Student: The target is the NlpE C-terminal OB domain-containing protein from Pedobacter.

Target sequence: MNTYKKLFIAFFATIFLLYSCSDEKKVDEKSKPTIIKGLYSFGPEIKSFTDCIENKEYWVADSAKTLELAYNNLGFEKPYTPVYIEAECHFVKSDTSINADYDSTMVVTKLIKISKEIPEGPCSQ

Starting binder: QNEARQIRRILIRLLRRAFRERRNPRLVREVLRMLRAYPGEFPEEEFDEEEQEMLREFFRMMREQA

A model of the two together, with the target as the first chain:
Amino acid sequence: MNTYKKLFIAFFATIFLLYSCSDEKKVDEKSKPTIIKGLYSFGPEIKSFTDCIENKEYWVADSAKTLELAYNNLGFEKPYTPVYIEAECHFVKSDTSINADYDSTMVVTKLIKISKEIPEGPCSQ
Amino acid sequence: QNEARQIRRILIRLLRRAFRERRNPRLVREVLRMLRAYPGEFPEEEFDEEEQEMLREFFRMMREQA
């Protein structure tokens, strides 16, 4: 095998290792999914979730737009009409530049259920 | 009733945000227009005197336009 072919193979192997290393990054293990149920309201200025048991409001971060799309598909004419949701999420301290009115932000990772009809319980009272 | 109460709470929070961040009078006007559709208690004590005078002026203007 020629010297330059050995050099070429080593170059590809090095690139491959770099890609493997970057795929293995640490952030995945910090996720601790929590399933929460409550009311979601969406509009041009506010994206809000209410925990009806604790009566606590959160800003909603939905980077995948899954919750926003599901809400819009319900077809409300008025903004902020509350809907019932069940979702996997985690909580972070709010970014004061975007949502200074909320101490905590709900980061949605998976939408489990969305419904126009609010079940009997803390959210229907 | 519960739906209307939830929407009203969000609109009042949005109004507080609009005053605090000095956004624009157009946003305040829009929120106040929406609040007319959701009657209920208004927490005047959460707004300072200048803000309360602005709110009274907006409500007066909206009544005259209706």
């Amino acid at each position: 095998m020629n010297t330059y072919k050995k050099l070429f193979i080593a170059f590809f192997a090095t690139i491959f290792l770099l890609y493997s290393c970057s795929d293995e990054k640490k952030v995945d293990e910090k996720s601790k999914p929590t399933i929460i149920k409550g009311l979601y309201s969406f509009g041009p200025e506010i994206k809000s979730f209410t925990d009806c048991i604790e009566n606590k409001e959160y800003w909603v971060a939905d980077s995948a737009k899954t919750l926003e799309l599901a809400y819009n598909n319900l077809g409300f004419e008025k903004p902020y009409t509350p809907v019932y949701i069940e979702a996997e999420c985690h909580f972070v301290k709010s970014d004061t530049s975007i949502n200074a009115d909320y101490d905590s932000t709900m980061v949605v990772t998976k939408l489990i259920k969305i419904s126009k009809e609010i079940p009997e319980g803390p959210c229907s009272q | 009733q519960n739906e209307a109460r939830q929407i009203r709470r969000i609109l009042i929070r949005l109004l507080r945000r609009a005053f605090r961040e000095r956004r624009n009078p157009r946003l305040v006007r829009e929120v106040l227009r929406m609040l007319r559709a959701y009657p209920g208690e208004f927490p005047e004590e959460e707004f300072d005197e200048e803000e309360q005078e602005m709110l009274r002026e907006f409500f007066r203007m909206m009544r005259e336009q209706a």

All structures and effects on binding here are computed predictions, untested by experiment.

Student: The first candidate is Arg9→Ile/Arg17→Ser, in the binder's first helix. The starting design has no reliable placement on the target, so neither arginine has known contacts. Keep it or drop it?

Tutor: Drop it; predicted binding suffers. The candidate has no reliable placement either, so contacts cannot explain the loss.

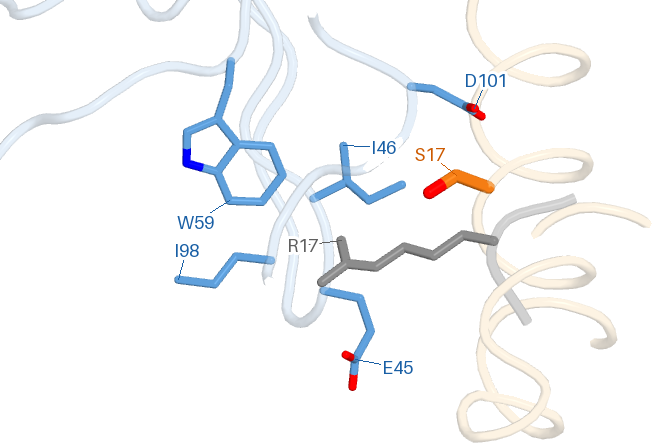
Arg17→Ser near target Glu45, Ile46 and Asp101, with the old side chain gray, the new one orange and target residues blue. Throughout, dashed lines are the polar contacts of just the one model drawn; only those that persist from model to model count as bonds in the text.

Student: Is Asn2→Gln/Gln6→Lys, early in that helix and again without known contacts, a gain or a loss?

Tutor: A predicted gain, and it becomes the working design. The binder now settles into place. Gln2 hydrogen-bonds to the backbone of target Pro122 and Gln125 and touches Cys123. Lys6 lies against target Leu39, Tyr40, Ser41 and Pro82 and hydrogen-bonds to Ser48 and Thr50. Both side chains are longer than before, which may bring these partners within reach.

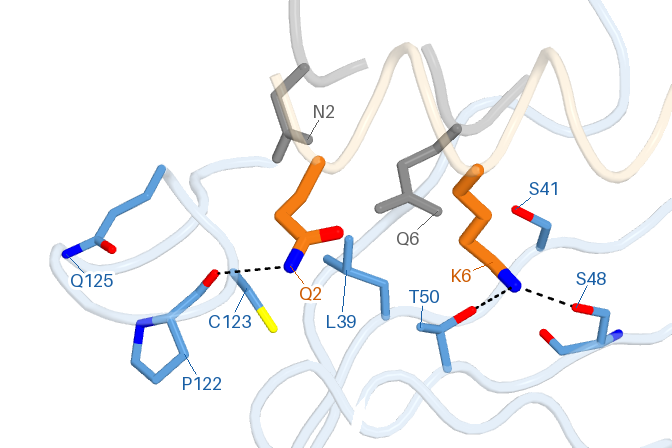
Asn2→Gln/Gln6→Lys with target Leu39, Ser48, Thr50, Pro122 and Gln125.

Student: Which way would Lys6→Ser move binding, given lysine's hydrogen bonds to target Ser48 and Thr50?

Tutor: Downward, by prediction, and the placement becomes uncertain. Serine is probably too short to lie across the site and reach those oxygens.

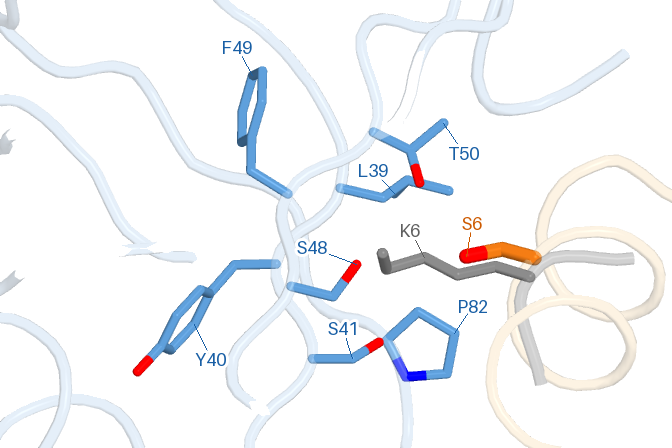
Lys6→Ser with target Leu39, Ser48, Thr50 and Pro82.

Student: Farther along the helix, Arg9 touches target Glu57, and Leu14 meets target Glu45, Ile46 and Tyr80. Is the effect of Arg9→Ser/Leu14→Tyr positive, negative or null?

Tutor: Strongly negative in the prediction, with no dependable binding position. Losing a positive charge beside the glutamate could hurt, as could crowding leucine's site with a ring.

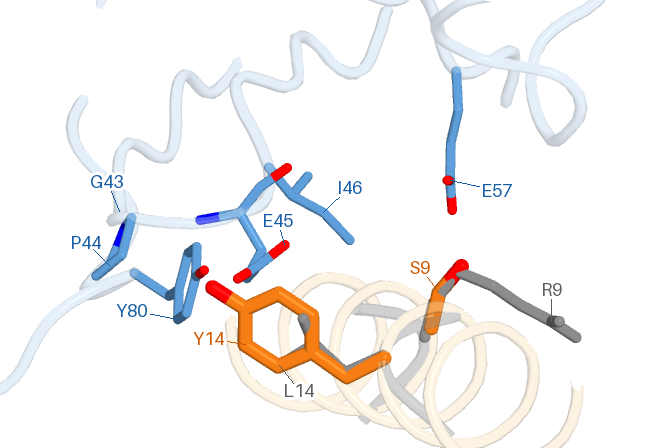
Arg9→Ser/Leu14→Tyr laid onto the working design's pose, near target Ile46, Glu57 and Tyr80.

Student: Does Arg9→Tyr/Leu14→Trp, replacing those same contacts with aromatics, bind less well than the working design?

Tutor: Yes, far less well, the prediction says, and it finds no clear placement. Tyrosine lacks arginine's charge, and tryptophan may be too bulky.

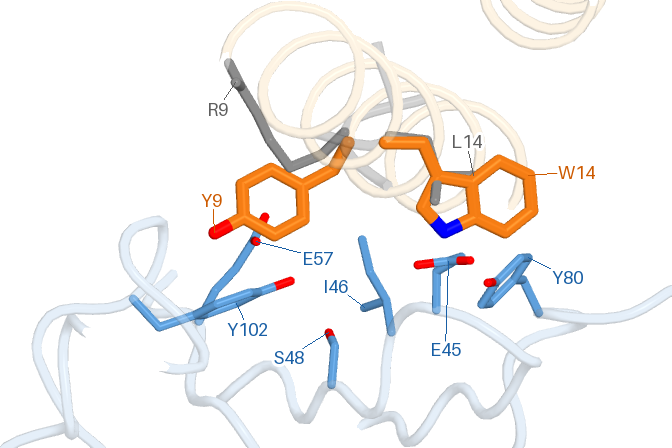
Arg9→Tyr/Leu14→Trp laid onto the working design's pose, near target Ile46, Glu57 and Tyr80.

Student: Arg9→Glu/Leu14→Gly, at the same pair: keep or toss?

Tutor: Toss; predicted binding worsens sharply and the pose is unresolved. Glu9 may repel target Glu57, while glycine gives up leucine's nonpolar surface and tends to weaken helices. Since both positions change each time, neither can be blamed alone.

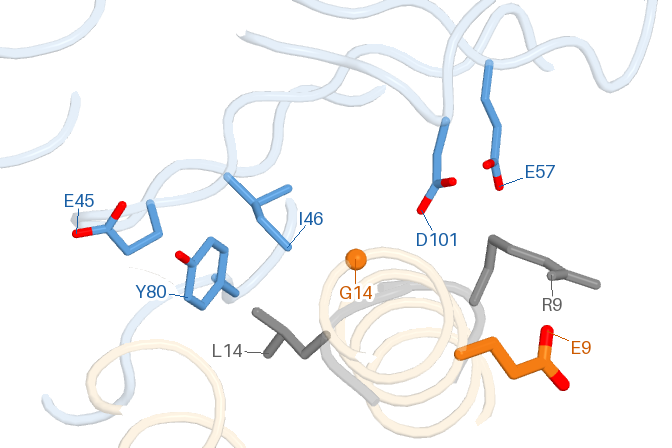
Arg9→Glu/Leu14→Gly with target Ile46, Glu57 and Tyr80.

Student: Glu3 rests against target Pro82 and Ile118, close to where Lys6 binds. Would you keep Glu3→Tyr/Lys6→Gln or drop it?

Tutor: Drop it; binding is expected to suffer, and the placement is unreliable. Glutamine lacks lysine's reach and charge, which could be enough, so tyrosine's part is unclear.

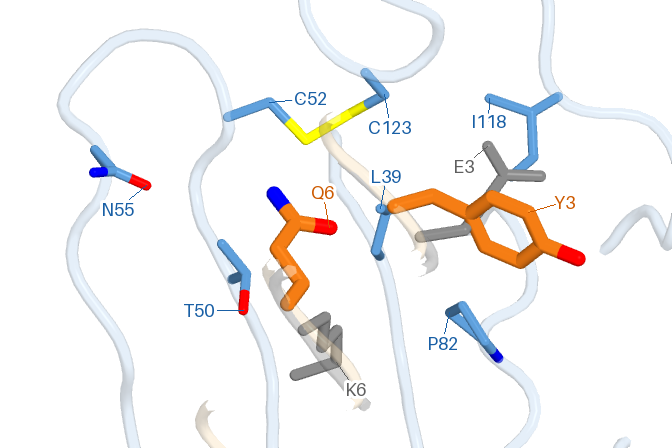
Glu3→Tyr/Lys6→Gln with target Leu39, Thr50, Pro82 and Ile118.

Student: Lys6→Gln/Phe42→Glu pairs that lysine change with one at a loop residue that has no lasting target contact. Gain or loss?

Tutor: A predicted loss, again without a settled pose. The missing lysine is the likelier cause, though replacing phenylalanine could disturb the binder's own fold.

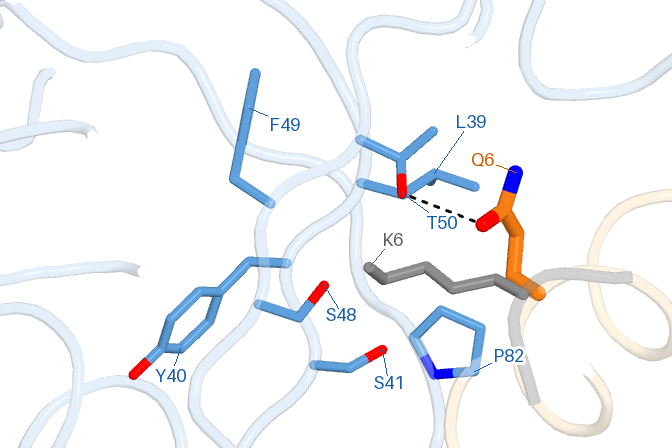
Lys6→Gln with target Ser41, Ser48 and Thr50.

Student: In what direction would Glu3→Asp/Arg5→Gln move binding? Glu3 contacts target Pro82 and Ile118, while its helix neighbour Arg5 has no steady partner.

Tutor: Steeply downward, as modelled, with no trustworthy placement. Suspicion falls on position 3, the one at the interface, but the pair cannot establish that.

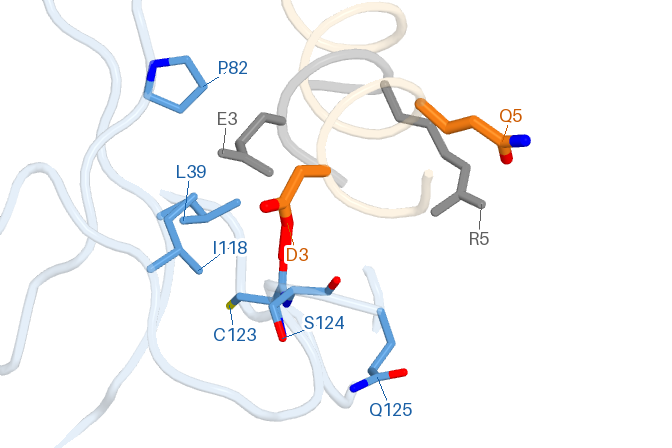
Glu3→Asp/Arg5→Gln with target Pro82, Ile118 and Cys123.

Student: And Glu3→Asp alone: positive, negative or null?

Tutor: Strongly negative by prediction, so this change suffices to unsettle the pose. The charge is the same, which suggests that glutamate's extra methylene matters, perhaps for covering target Pro82 and Ile118. Aspartate is also less suited to helices.

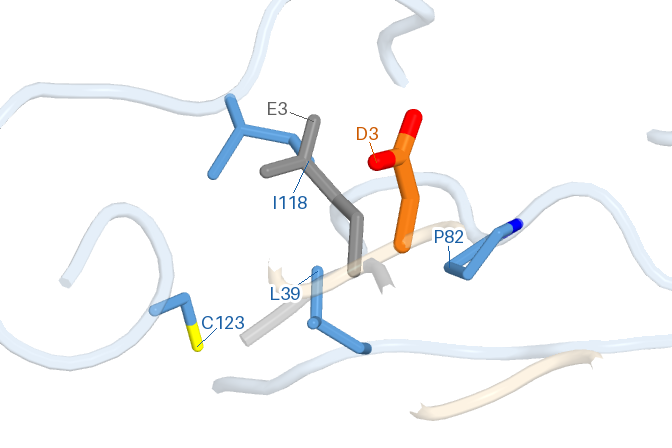
Glu3→Asp with target Leu39, Pro82 and Ile118.

Student: Does Glu3→Arg/Ile10→Ala bind less well? Besides Glu3, it replaces a first-helix isoleucine lying against target Tyr80.

Tutor: Yes, it is predicted to bind far less well, with its position uncertain. Alanine offers the tyrosine little surface, and arginine reverses the charge at position 3; either could be responsible.

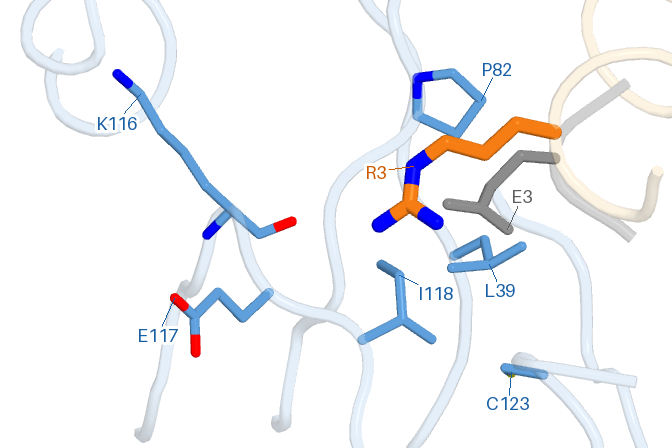
Glu3→Arg laid onto the working design's pose, near target Pro82, Lys116 and Ile118.

Student: Arg17, late in the first helix, only grazes target Glu45, Ile46, Trp59, Ile98, Asn99 and Asp101. Arg17→Phe: keep or toss?

Tutor: Toss; computed binding worsens greatly and no firm pose remains. Such light contacts hardly explain that, but a flexible positive side chain plausibly suits the two nearby acids better than a neutral ring.

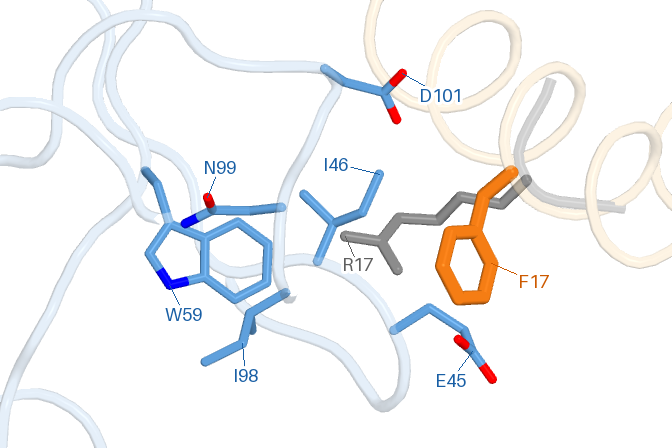
Arg17→Phe laid onto the working design's pose, near target Glu45, Trp59 and Asp101.

Student: Gln2→Ser/Arg17→His changes that arginine along with the glutamine bonded to the backbone of target Pro122 and Gln125. Keep it or drop it?

Tutor: Drop it; predicted binding suffers badly, and the placement is lost. Histidine is shorter than arginine and mostly uncharged, and serine may fall short of Pro122. Their shares cannot be separated.

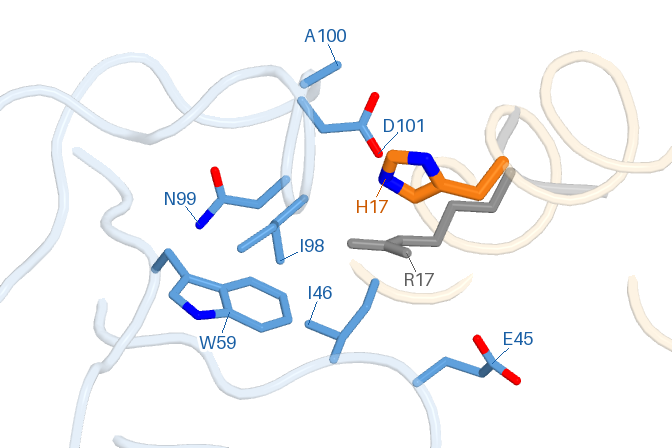
Arg17→His laid onto the working design's pose, near target Glu45, Trp59 and Asp101.

Student: Arg26, in the second helix, makes no consistent target contact. Is Arg26→Gln a gain or a loss?

Tutor: A predicted gain, carried forward into the working design. Gln26 has no consistent contact either, so the reason is unclear. Removing a charge from this arginine-rich binder may ease internal repulsion.

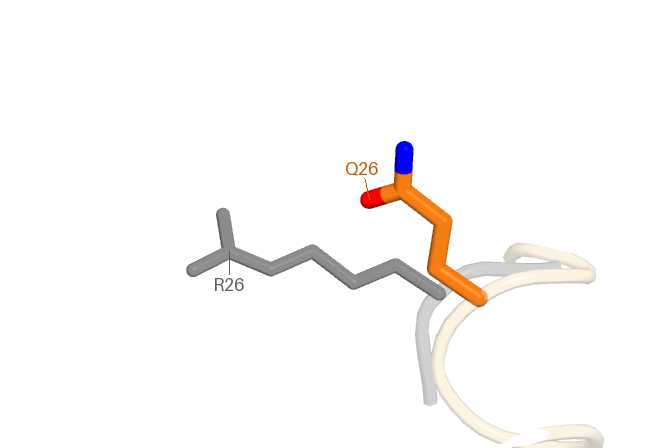
Arg26→Gln, with no target residue close enough to draw.

Student: In this working design, Lys6 still hydrogen-bonds to target Ser48 and Thr50, and Arg9 forms a salt bridge with target Glu57. Which way would Lys6→Leu/Arg9→Gln move binding?

Tutor: Downward, in the prediction. Leu6 retains only target Pro82, and Gln9 just brushes Glu57. Binder Gln2 also loses its hold on target Cys52, Cys123 and Gln125. Farther along, Ile10, Arg13 and Arg17 pick up target Ile46, Glu57 and the Glu45 backbone, respectively, apparently without compensating. Leucine cannot supply lysine's hydrogen bonds, nor glutamine arginine's charge.

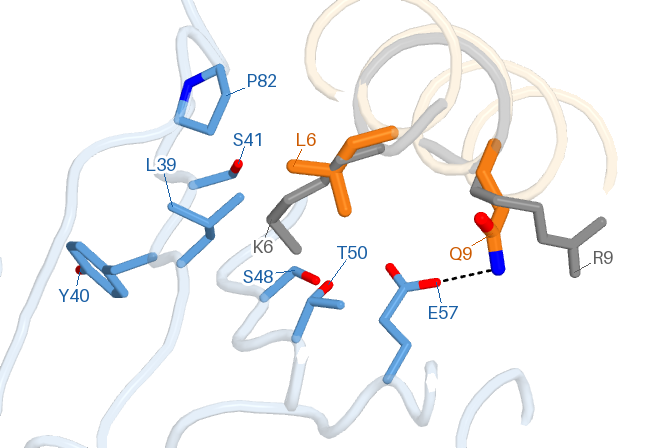
Lys6→Leu/Arg9→Gln with target Ser48, Thr50, Glu57 and Pro82.

Student: Gln2 hydrogen-bonds to the backbone of target Cys52, Pro122 and Gln125 and touches Cys123. Is Gln2→Ile positive, negative or null?

Tutor: Negative, as predicted. Ile2 still touches Cys123, but the hydrogen bonds go. Binder Lys6 loses target Tyr40 and the Ser48 backbone, and Arg9 loses its packing against Glu57, while Ile10, Arg13 and Arg17 gain the same contacts as in the previous candidate. Glutamine's amide seems to help seat this end of the helix.

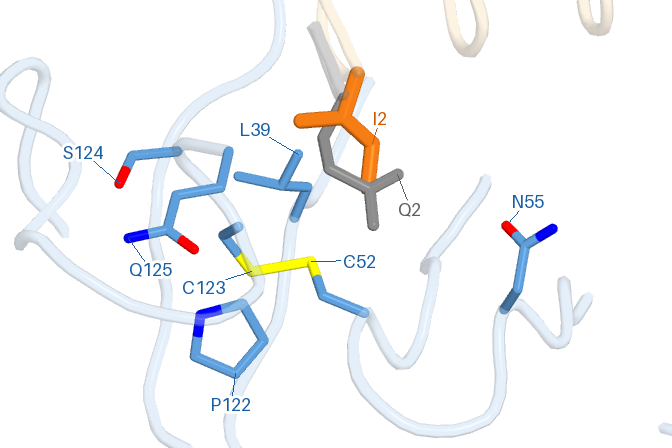
Gln2→Ile with target Cys52, Pro122, Cys123 and Gln125.

Student: Glu21→Asp/Gly40→Glu alters two binder loops. Glu21 sits close to the like-charged target Glu45, and Gly40 has no steady contact. Does it bind less well than the working design?

Tutor: No, it is predicted to bind far better, and both changes are kept. Neither new residue steadily touches the target. Binder Lys6 adds packing against target Ser48, Gln26 now touches target Glu45, and Arg17 bonds to that glutamate's backbone, although Arg17 and Arg23 lose their salt bridges to it. The shorter aspartate may relieve repulsion, but Glu40 could contribute too.

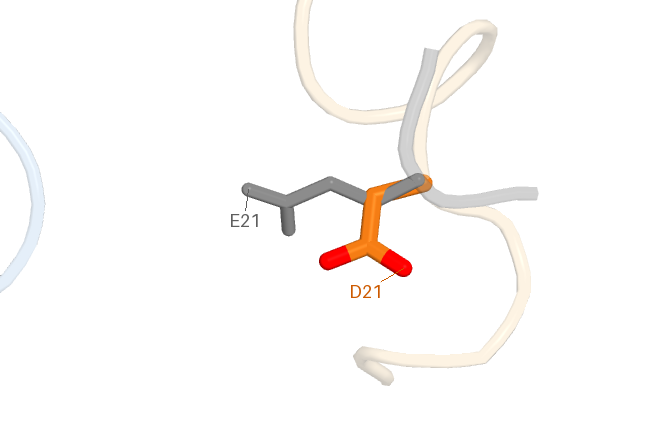
Glu21→Asp, with no target residue close enough to draw.

Student: Which design is best overall?

Tutor: That last one, carrying Asn2→Gln/Gln6→Lys/Glu21→Asp/Arg26→Gln/Gly40→Glu. It is predicted to bind far better than the start, with a confidently modelled interface.

Final binder: QQEARKIRRILIRLLRRAFRDRRNPQLVREVLRMLRAYPEEFPEEEFDEEEQEMLREFFRMMREQA

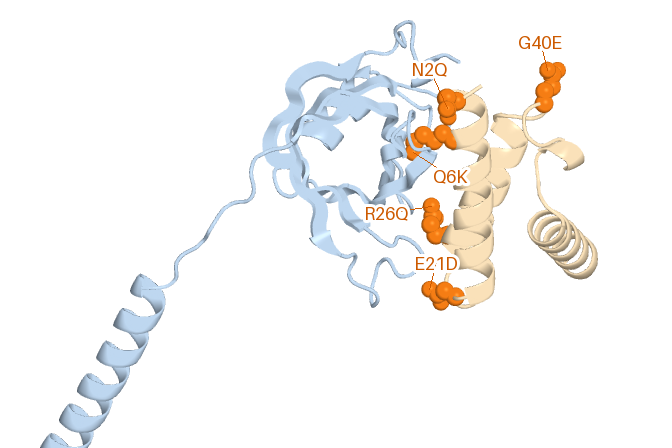
The final complex, with the target pale blue, the binder pale orange and side chains that differ from the start as orange spheres.

Student: What does this target want from a binder?

Tutor: The predictions favor a first helix anchored by long polar side chains, with single changes supporting each of these: Gln2 bonding to the target backbone at Cys52, Glu3 against target Pro82 and Ile118, Lys6 reaching target Ser48 and Thr50, and Arg17 pairing with target Asp101 and the Glu45 backbone.

Between them, the model places binder Arg9 and Arg13 at target Glu57, with nonpolar Ile7, Ile10 and Leu14 against target Pro82, Tyr80 and Ile46, respectively. Binder Gln26, Leu27 and Glu30 meet target Glu45, while Arg33, Met34, Ala37 and Tyr38 gather around target Pro79, the tyrosine also hydrogen-bonding to Thr81. None of these is tested alone except Gln26.

The predictions disfavor shortening positions 3 or 6, putting isoleucine at 2, and swapping Arg17 for a ring. More tentatively, they favor keeping a positive charge at 9 and a medium-sized nonpolar side chain at 14, and holding the acid at 21 clear of target Glu45.